# A Helical Minibinder Against the Small Subunit of Exodeoxyribonuclease VII

A lone tyrosine stands among the leucines, valines and acidic residues of a helical site on the exodeoxyribonuclease VII small subunit from Flavobacteriales. A 91-residue minibinder was varied against this target, with every swap made in the running best. All structures and outcomes came from comparing computed models, not from measurement.

Target sequence: MSDKPSSIDENTSYDDAVLELQDILHQMQSTELGVDELTSRLQRASALLEFCQKRLTKTEAEVQAVLKRLGLEDVE

Starting binder: SWRQLREIQKGLPRRVRAKLEGLGGMLDTMESAVRAVRVLIEEVSDFADEYERRHPGDEEVRRDVEELRRALEDLRRAAAAALRRAEEAAR

The predicted pose of the binder on its target:
Amino acid sequence: MSDKPSSIDENTSYDDAVLELQDILHQMQSTELGVDELTSRLQRASALLEFCQKRLTKTEAEVQAVLKRLGLEDVE
Amino acid sequence: SWRQLREIQKGLPRRVRAKLEGLGGMLDTMESAVRAVRVLIEEVSDFADEYERRHPGDEEVRRDVEELRRALEDLRRAAAAALRRAEEAAR
């Protein structure tokens, strides 16, 4: 089941992506992996981290928009 | 800022509070994940160095290790960007 190493389902939640990332990190520390498997898992970890960063950016933008609409963003 | 109306707190402030709590949770988990990634990067880098050392003159090993190191650098860069973004969002 390694035919989609870098594919991240668009329905994946932020929390699920972080959990998968943490699972990958744990496996790499606890399991004997060859160089190719390490490389593949690092590439997956990078993709997951970028996914999480994008979701964080989107959520922050949504929060900022709500705060502006309510007049609650008054600090520079 | 200031808000006292019960109706605002029931509908709008509750939704705003939930979004802020959600964002705070995301920032905490991002920070924790990046710290774990940085530890792993050091461990895999040490492995890569040892692996290459154990196979002197092997061109396929050299190429594989170089590919592994490139993946490590990409991950390091992604982790730094994610942490920087989380720190900016926290302000």
């Amino acid at each position: 089941m390694s035919d989609k190493p870098s594919s991240i389902d668009e329905n994946t939640s932020y929390d699920d992506a972080v959990l998968e990332l943490q699972d990958i990190l744990h496996q790499m520390q606890s399991t004997e992996l060859g160089v190719d498997e390490l490389t593949s898992r690092l590439q997956r970890a990078s993709a997951l981290l970028e996914f999480c960063q994008k979701r964080l950016t989107k959520t922050e933008a949504e929060v900022q928009a709500v705060l502006k609409r309510l007049g609650l963003e008054d600090v520079e | 800022s200031w808000r006292q109306l019960r109706e605002i707190q029931k509908g709008l402030p509750r939704r705003v509070r939930a979004k802020l709590e959600g964002l705070g949770g995301m920032l905490d988990t991002m920070e924790s994940a990046v710290r774990a990634v940085r530890v792993l990067i050091e461990e895999v880098s040490d492995f890569a160095d040892e692996y290459e050392r154990r196979h002197p003159g092997d061109e396929e090993v050299r190429r594989d290790v170089e590919e592994l190191r490139r993946a490590l650098e990409d991950l390091r860069r992604a982790a730094a960007a994610a942490l920087r973004r989380a720190e900016e969002a926290a302000r």

## Around the target's tyrosine

The first variant carried Gly22→Arg, at a position in the binder's second helix with no steady target contact. Taken alone, it was predicted to bind more tightly than the starting design, and it became the running best. Arg22 formed a salt bridge with target Asp15. A basic side chain probably suited this acidic spot, and replacing glycine may also have steadied the helix.

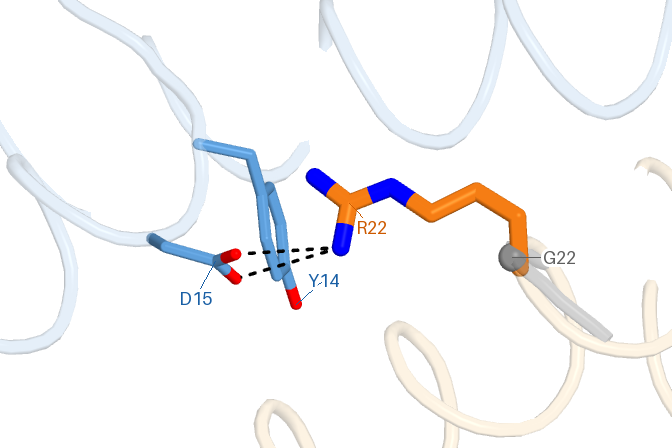
Gly22→Arg beside target Tyr14 and Asp15, with the old residue gray, the new orange and the target blue. In every panel, a dashed line is a polar contact in that particular model; only those that persist from model to model count as bonds in the text.

Next came Leu5→Ile, Leu12→Tyr, Met30→Phe and Arg85→Gln. Met30 had rested on target Tyr14 and Cys52, while Arg85 had paired with target Glu60. Given these swaps, the variant was expected to fall far short of the running best. Phe30 lay against target Leu49, Cys52, Gln53 and Leu56, away from Tyr14, and Gln85 lacked the salt bridge. Disturbed packing near the tyrosine may have contributed, though no swap was isolated.

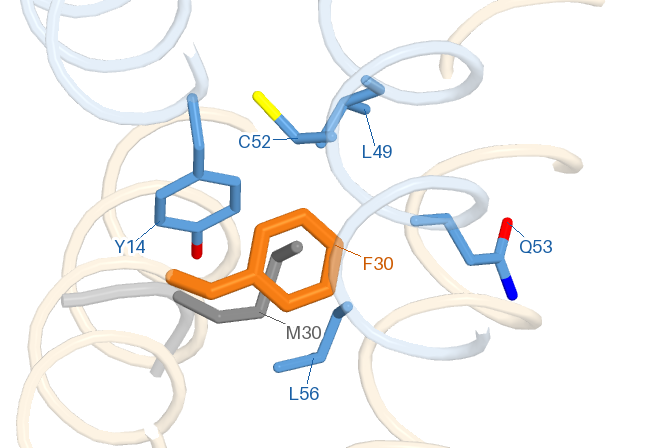
Met30→Phe among target Tyr14, Leu49, Cys52 and Leu56.

Leu23→Lys, Met26→Trp, Asp74→Asn and Ala89→Gly were tried together. Leu23 had covered target Thr59, Glu60 and Val63, and Met26 had touched target Tyr14, Arg55, Leu56 and Thr59. Predicted binding moved sharply downward. Lys23 paired with target Glu60, and Trp26 hydrogen-bonded to target Asp15, which lost its bridge to binder Arg22. The new polar contacts apparently could not repay the lost packing.

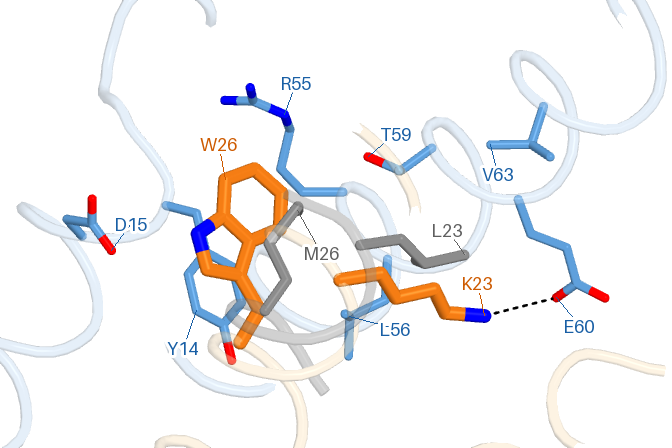
Met26→Trp and Leu23→Lys with target Tyr14, Asp15, Thr59 and Glu60.

Lys10→Pro changed a loop residue with no steady target contact, and its companion Ala33→Leu changed one that only grazed target Leu21 and Leu25. Set against the running best, the variant was superior in modelled binding, and both swaps were kept. Leu33 reached target Val18, Leu21 and Gln22, plausibly filling hydrophobic space. Pro10 stayed off the target but may have stiffened the loop.

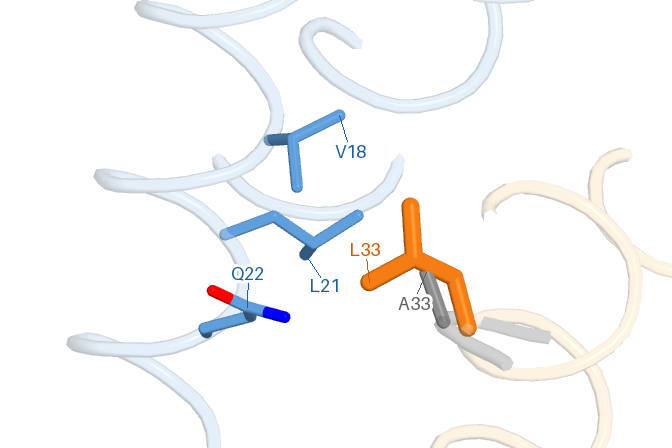
Ala33→Leu with target Val18, Leu21 and Gln22.

## The polar rim and the hydrophobic middle

Ala81→Thr altered a third-helix residue that brushed target Gln53. On its own, it left predicted binding about as tight as before and was not kept. Thr81 found no steady partner, and binder Arg85 lost its polar links to target Thr57 and Glu60, suggesting that those links mattered little.

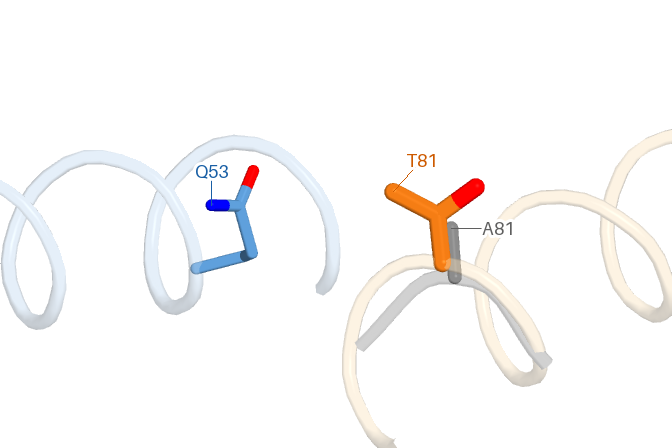
Ala81→Thr near target Gln53.

Another variant combined Val16→Ala, Arg22→Ser, Met26→Asp and Ala81→Glu. Val16 had lain against target Val66 and Leu70, while Arg22 and Met26 had engaged the tyrosine region. With these swaps, binding was expected to fall short of the running best. Ala16 hardly reached its partners, Ser22 made no salt bridge, and Asp26 sat near target Asp15. Charge repulsion and thinner packing were both plausible causes.

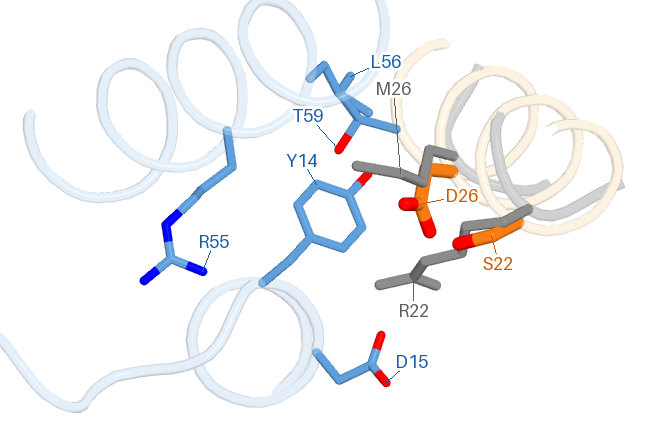
Met26→Asp and Arg22→Ser with target Tyr14, Asp15 and Leu56.

Leu33→Phe enlarged the side chain that met target Val18, Leu21 and Gln22. The direction of computed binding was steeply downward. The ring kept target Leu21 but exchanged Val18 and Gln22 for Leu25 and Leu49. Since both side chains are hydrophobic, shape probably decided the matter, with the flat ring fitting poorly where branched leucine had nestled.

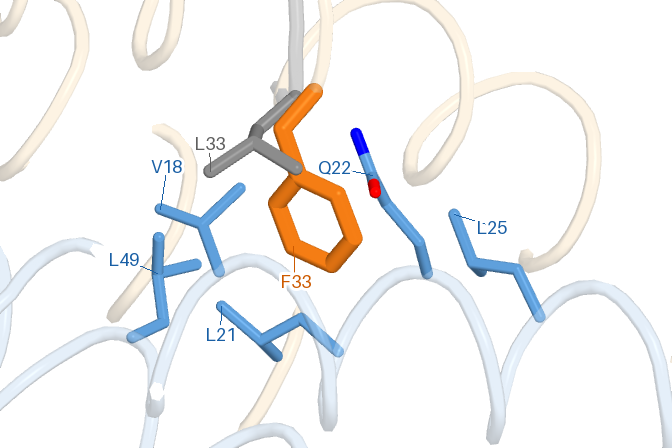
Leu33→Phe among target Val18, Leu21, Gln22, Leu25 and Leu49.

Met26→Trp and Met30→Trp replaced two methionines that both touched target Leu56. Compared with the running best, predicted binding was inferior. Trp30 kept its predecessor's partners, but Trp26 lost target Arg55, Thr59 and the backbone hydrogen bond to Tyr14, while gaining a bond to Asp15. Flexible methionine may have followed this surface better than rigid indole.

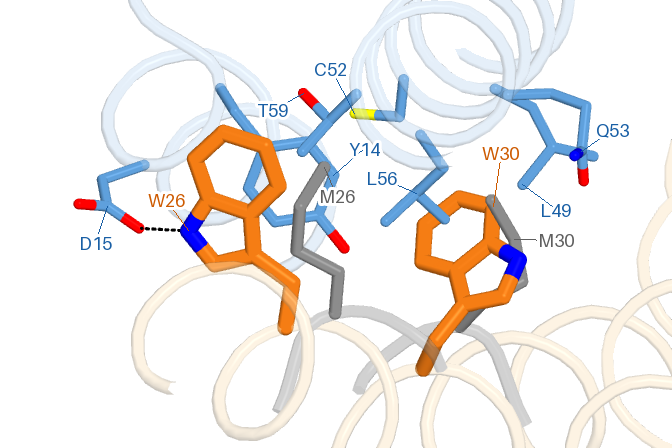
Met26→Trp and Met30→Trp with target Tyr14, Asp15, Cys52 and Leu56.

Trp2→Phe, Leu12→Tyr, Leu27→Ile and Leu40→Val followed. The first two positions had made little or no contact, whereas Leu27 had touched target Leu56, and Leu40 target Leu25 and Met28. Taken together, the swaps were predicted to tighten binding, and all four were carried forward. Val40 added target Gln29, and binder Val44 reached target Leu38. Ile27 eased away from target Leu56 as binder Leu23 met it. The helix may have settled more snugly, but no single swap could be credited.

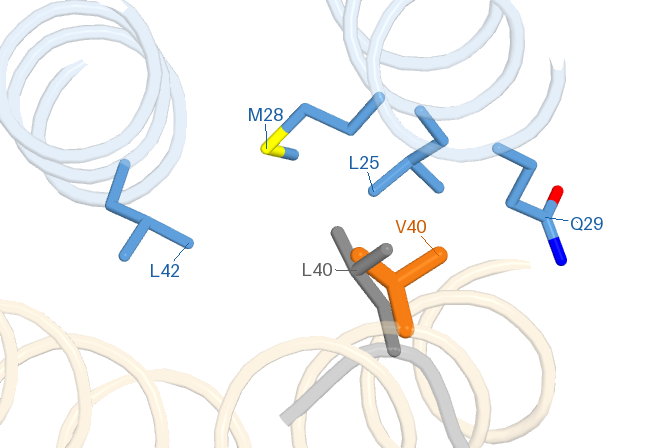
Leu40→Val with target Leu25, Met28 and Gln29.

## The binder's first and third helices

Leu5→Lys changed a first-helix residue that skimmed target Asp74. Given this swap, the variant was expected roughly to equal the running best, which stayed in place. Lys5 leaned on that aspartate without forming a salt bridge. A contact with the target's probably mobile tail may have been worth little.

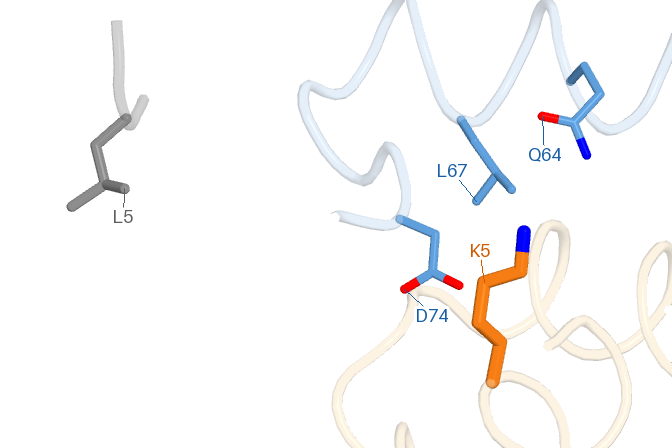
Leu5→Lys near target Leu67 and Asp74, with the old binder laid onto the new pose.

Arg85→Lys shortened a residue that had engaged target Gln53, Thr57 and Glu60. Predicted binding showed no clear movement, and arginine was retained. Lysine held only the contact with target Gln53, again suggesting that the hydrogen bond and salt bridge added little, perhaps because water competes for such groups.

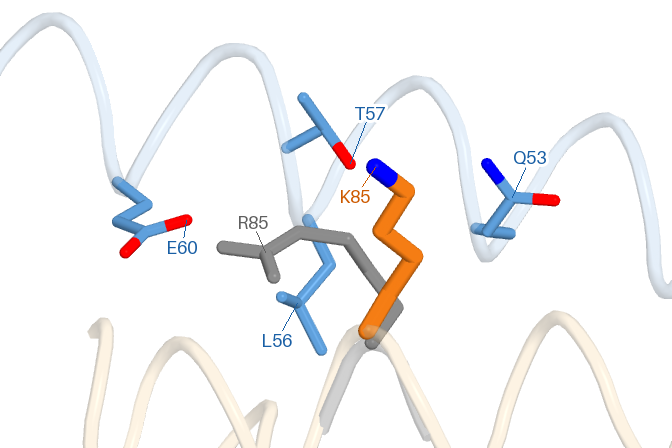
Arg85→Lys with target Gln53, Thr57 and Glu60.

Leu68→Asp replaced a side chain seated on target Val35, Leu38 and Thr39. Against the running best, modelled binding was far inferior. The complex could not be placed with confidence, so no new contacts could be read. The likely cause was the cost of stripping water from a carboxylate in a largely nonpolar patch.

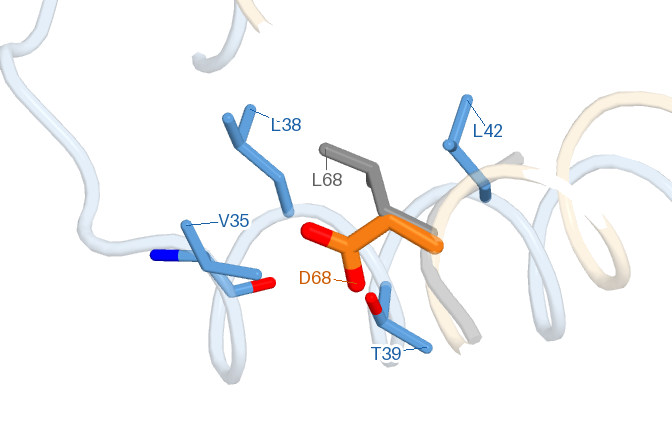
Leu68→Asp laid onto the earlier design's pose, beside target Val35, Leu38 and Thr39.

Leu68→Met came with Ala71→Met, Leu72→Gln and Ala81→Asn. Beside Leu68's patch, Ala71 and Leu72 had both touched target Leu42. As a set, the swaps were predicted to bind about as tightly as the running best, and none was kept. Met68 preserved leucine's partners, Met71 added target Gln43, and Asn81 hydrogen-bonded to target Gln53, while binder Val44 lost target Leu38. Position 68 seemed to accept another nonpolar chain, though gains and losses may have cancelled.

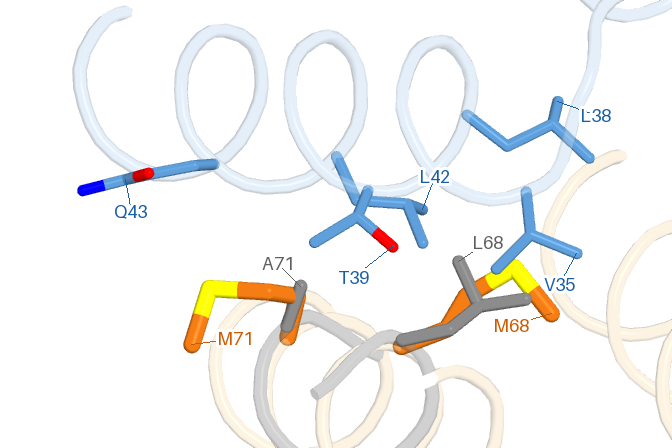
Leu68→Met and Ala71→Met with target Val35, Leu38, Leu42 and Gln43.

## The second helix opposite the tyrosine

Lys19→Asn, Met26→Asp, Met30→Val and Ile41→Leu were combined. Lys19 had touched target Val66, and the methionines had covered target Tyr14 and the helix face from Leu49 to Thr59. The variant was expected to trail the running best by a wide margin. The binder shifted, Asn19 and Asp26 had no steady contacts, and Val30 touched only target Tyr14. Removing both methionines probably loosened an anchor.

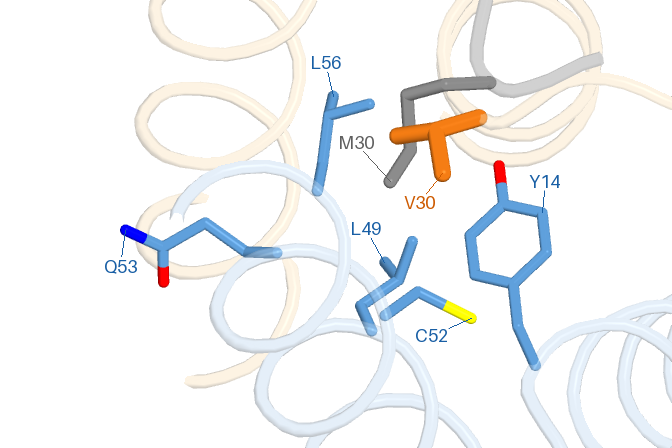
Met30→Val with target Tyr14, Leu49, Cys52 and Leu56.

Met26→Ser, Thr29→Ser, Met30→Val and Ala71→Leu involved the same methionines. Thr29 had also met target Tyr14 and Val18, and Ala71 target Leu42. Computed binding went downward. The pose shifted again, with neither serine holding the target, although Leu71 spread over target Thr39, Leu42 and Gln43. That added packing apparently did not offset the smaller side chains near the tyrosine.

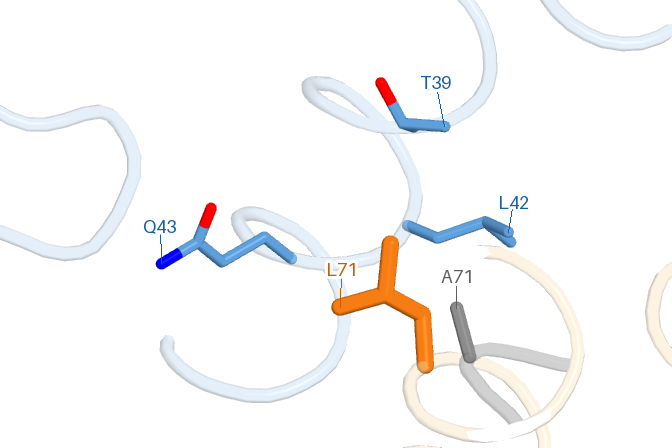
Ala71→Leu with target Thr39, Leu42 and Gln43.

Arg22→Lys and Ala81→Ser changed the partner of target Asp15 and a slight contact with target Gln53. Set beside the running best, the variant was indistinguishable in predicted binding and was not adopted. Lys22 lost the salt bridge and merely brushed target Thr59, while Ser81 hydrogen-bonded to target Gln53. Either these effects balanced, or arginine's earlier benefit owed more to replacing glycine than to the bridge.

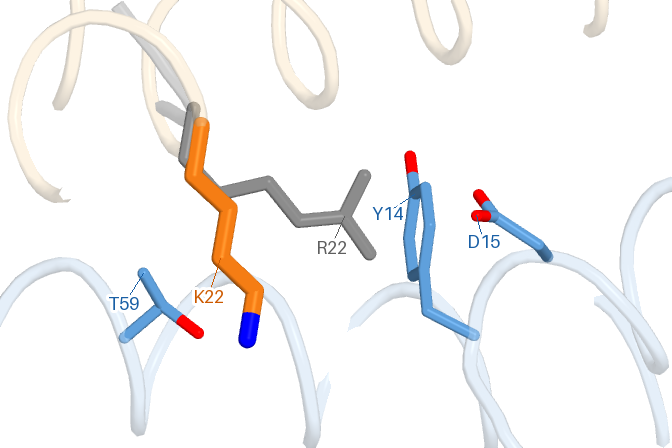
Arg22→Lys with target Tyr14, Asp15 and Thr59.

## The whole interface

The best design overall carried Trp2→Phe, Lys10→Pro, Leu12→Tyr, Gly22→Arg, Leu27→Ile, Ala33→Leu and Leu40→Val. It was predicted to bind far better than the starting design, through a confidently modelled interface.

Final binder: SFRQLREIQPGYPRRVRAKLERLGGMIDTMESLVRAVRVVIEEVSDFADEYERRHPGDEEVRRDVEELRRALEDLRRAAAAALRRAEEAAR

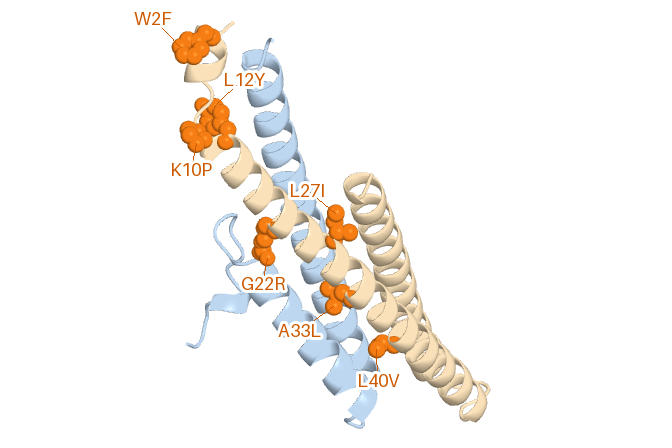
The final complex, with the target pale blue, the binder pale orange and side chains changed from the start as orange spheres.

The predictions favored a long, mostly aliphatic face on the binder's second and third helices. Binder Leu23, Met26 and Met30 covered target Tyr14 and the surface around Leu56, and every variant that replaced either methionine fared worse, though always alongside other swaps. Leucine suited binder position 33 against target Leu21, valine served at 40 against target Leu25 and Met28, and position 68 called for a nonpolar chain against target Val35 and Leu38.

At the rim, the models preferred arginine to glycine at binder position 22, whereas single polar swaps at 5, 81 and 85 changed little. They argued against aspartate at 68 and phenylalanine at 33 and, less directly, against aromatic or short side chains at 26 and 30 or an acid beside target Asp15.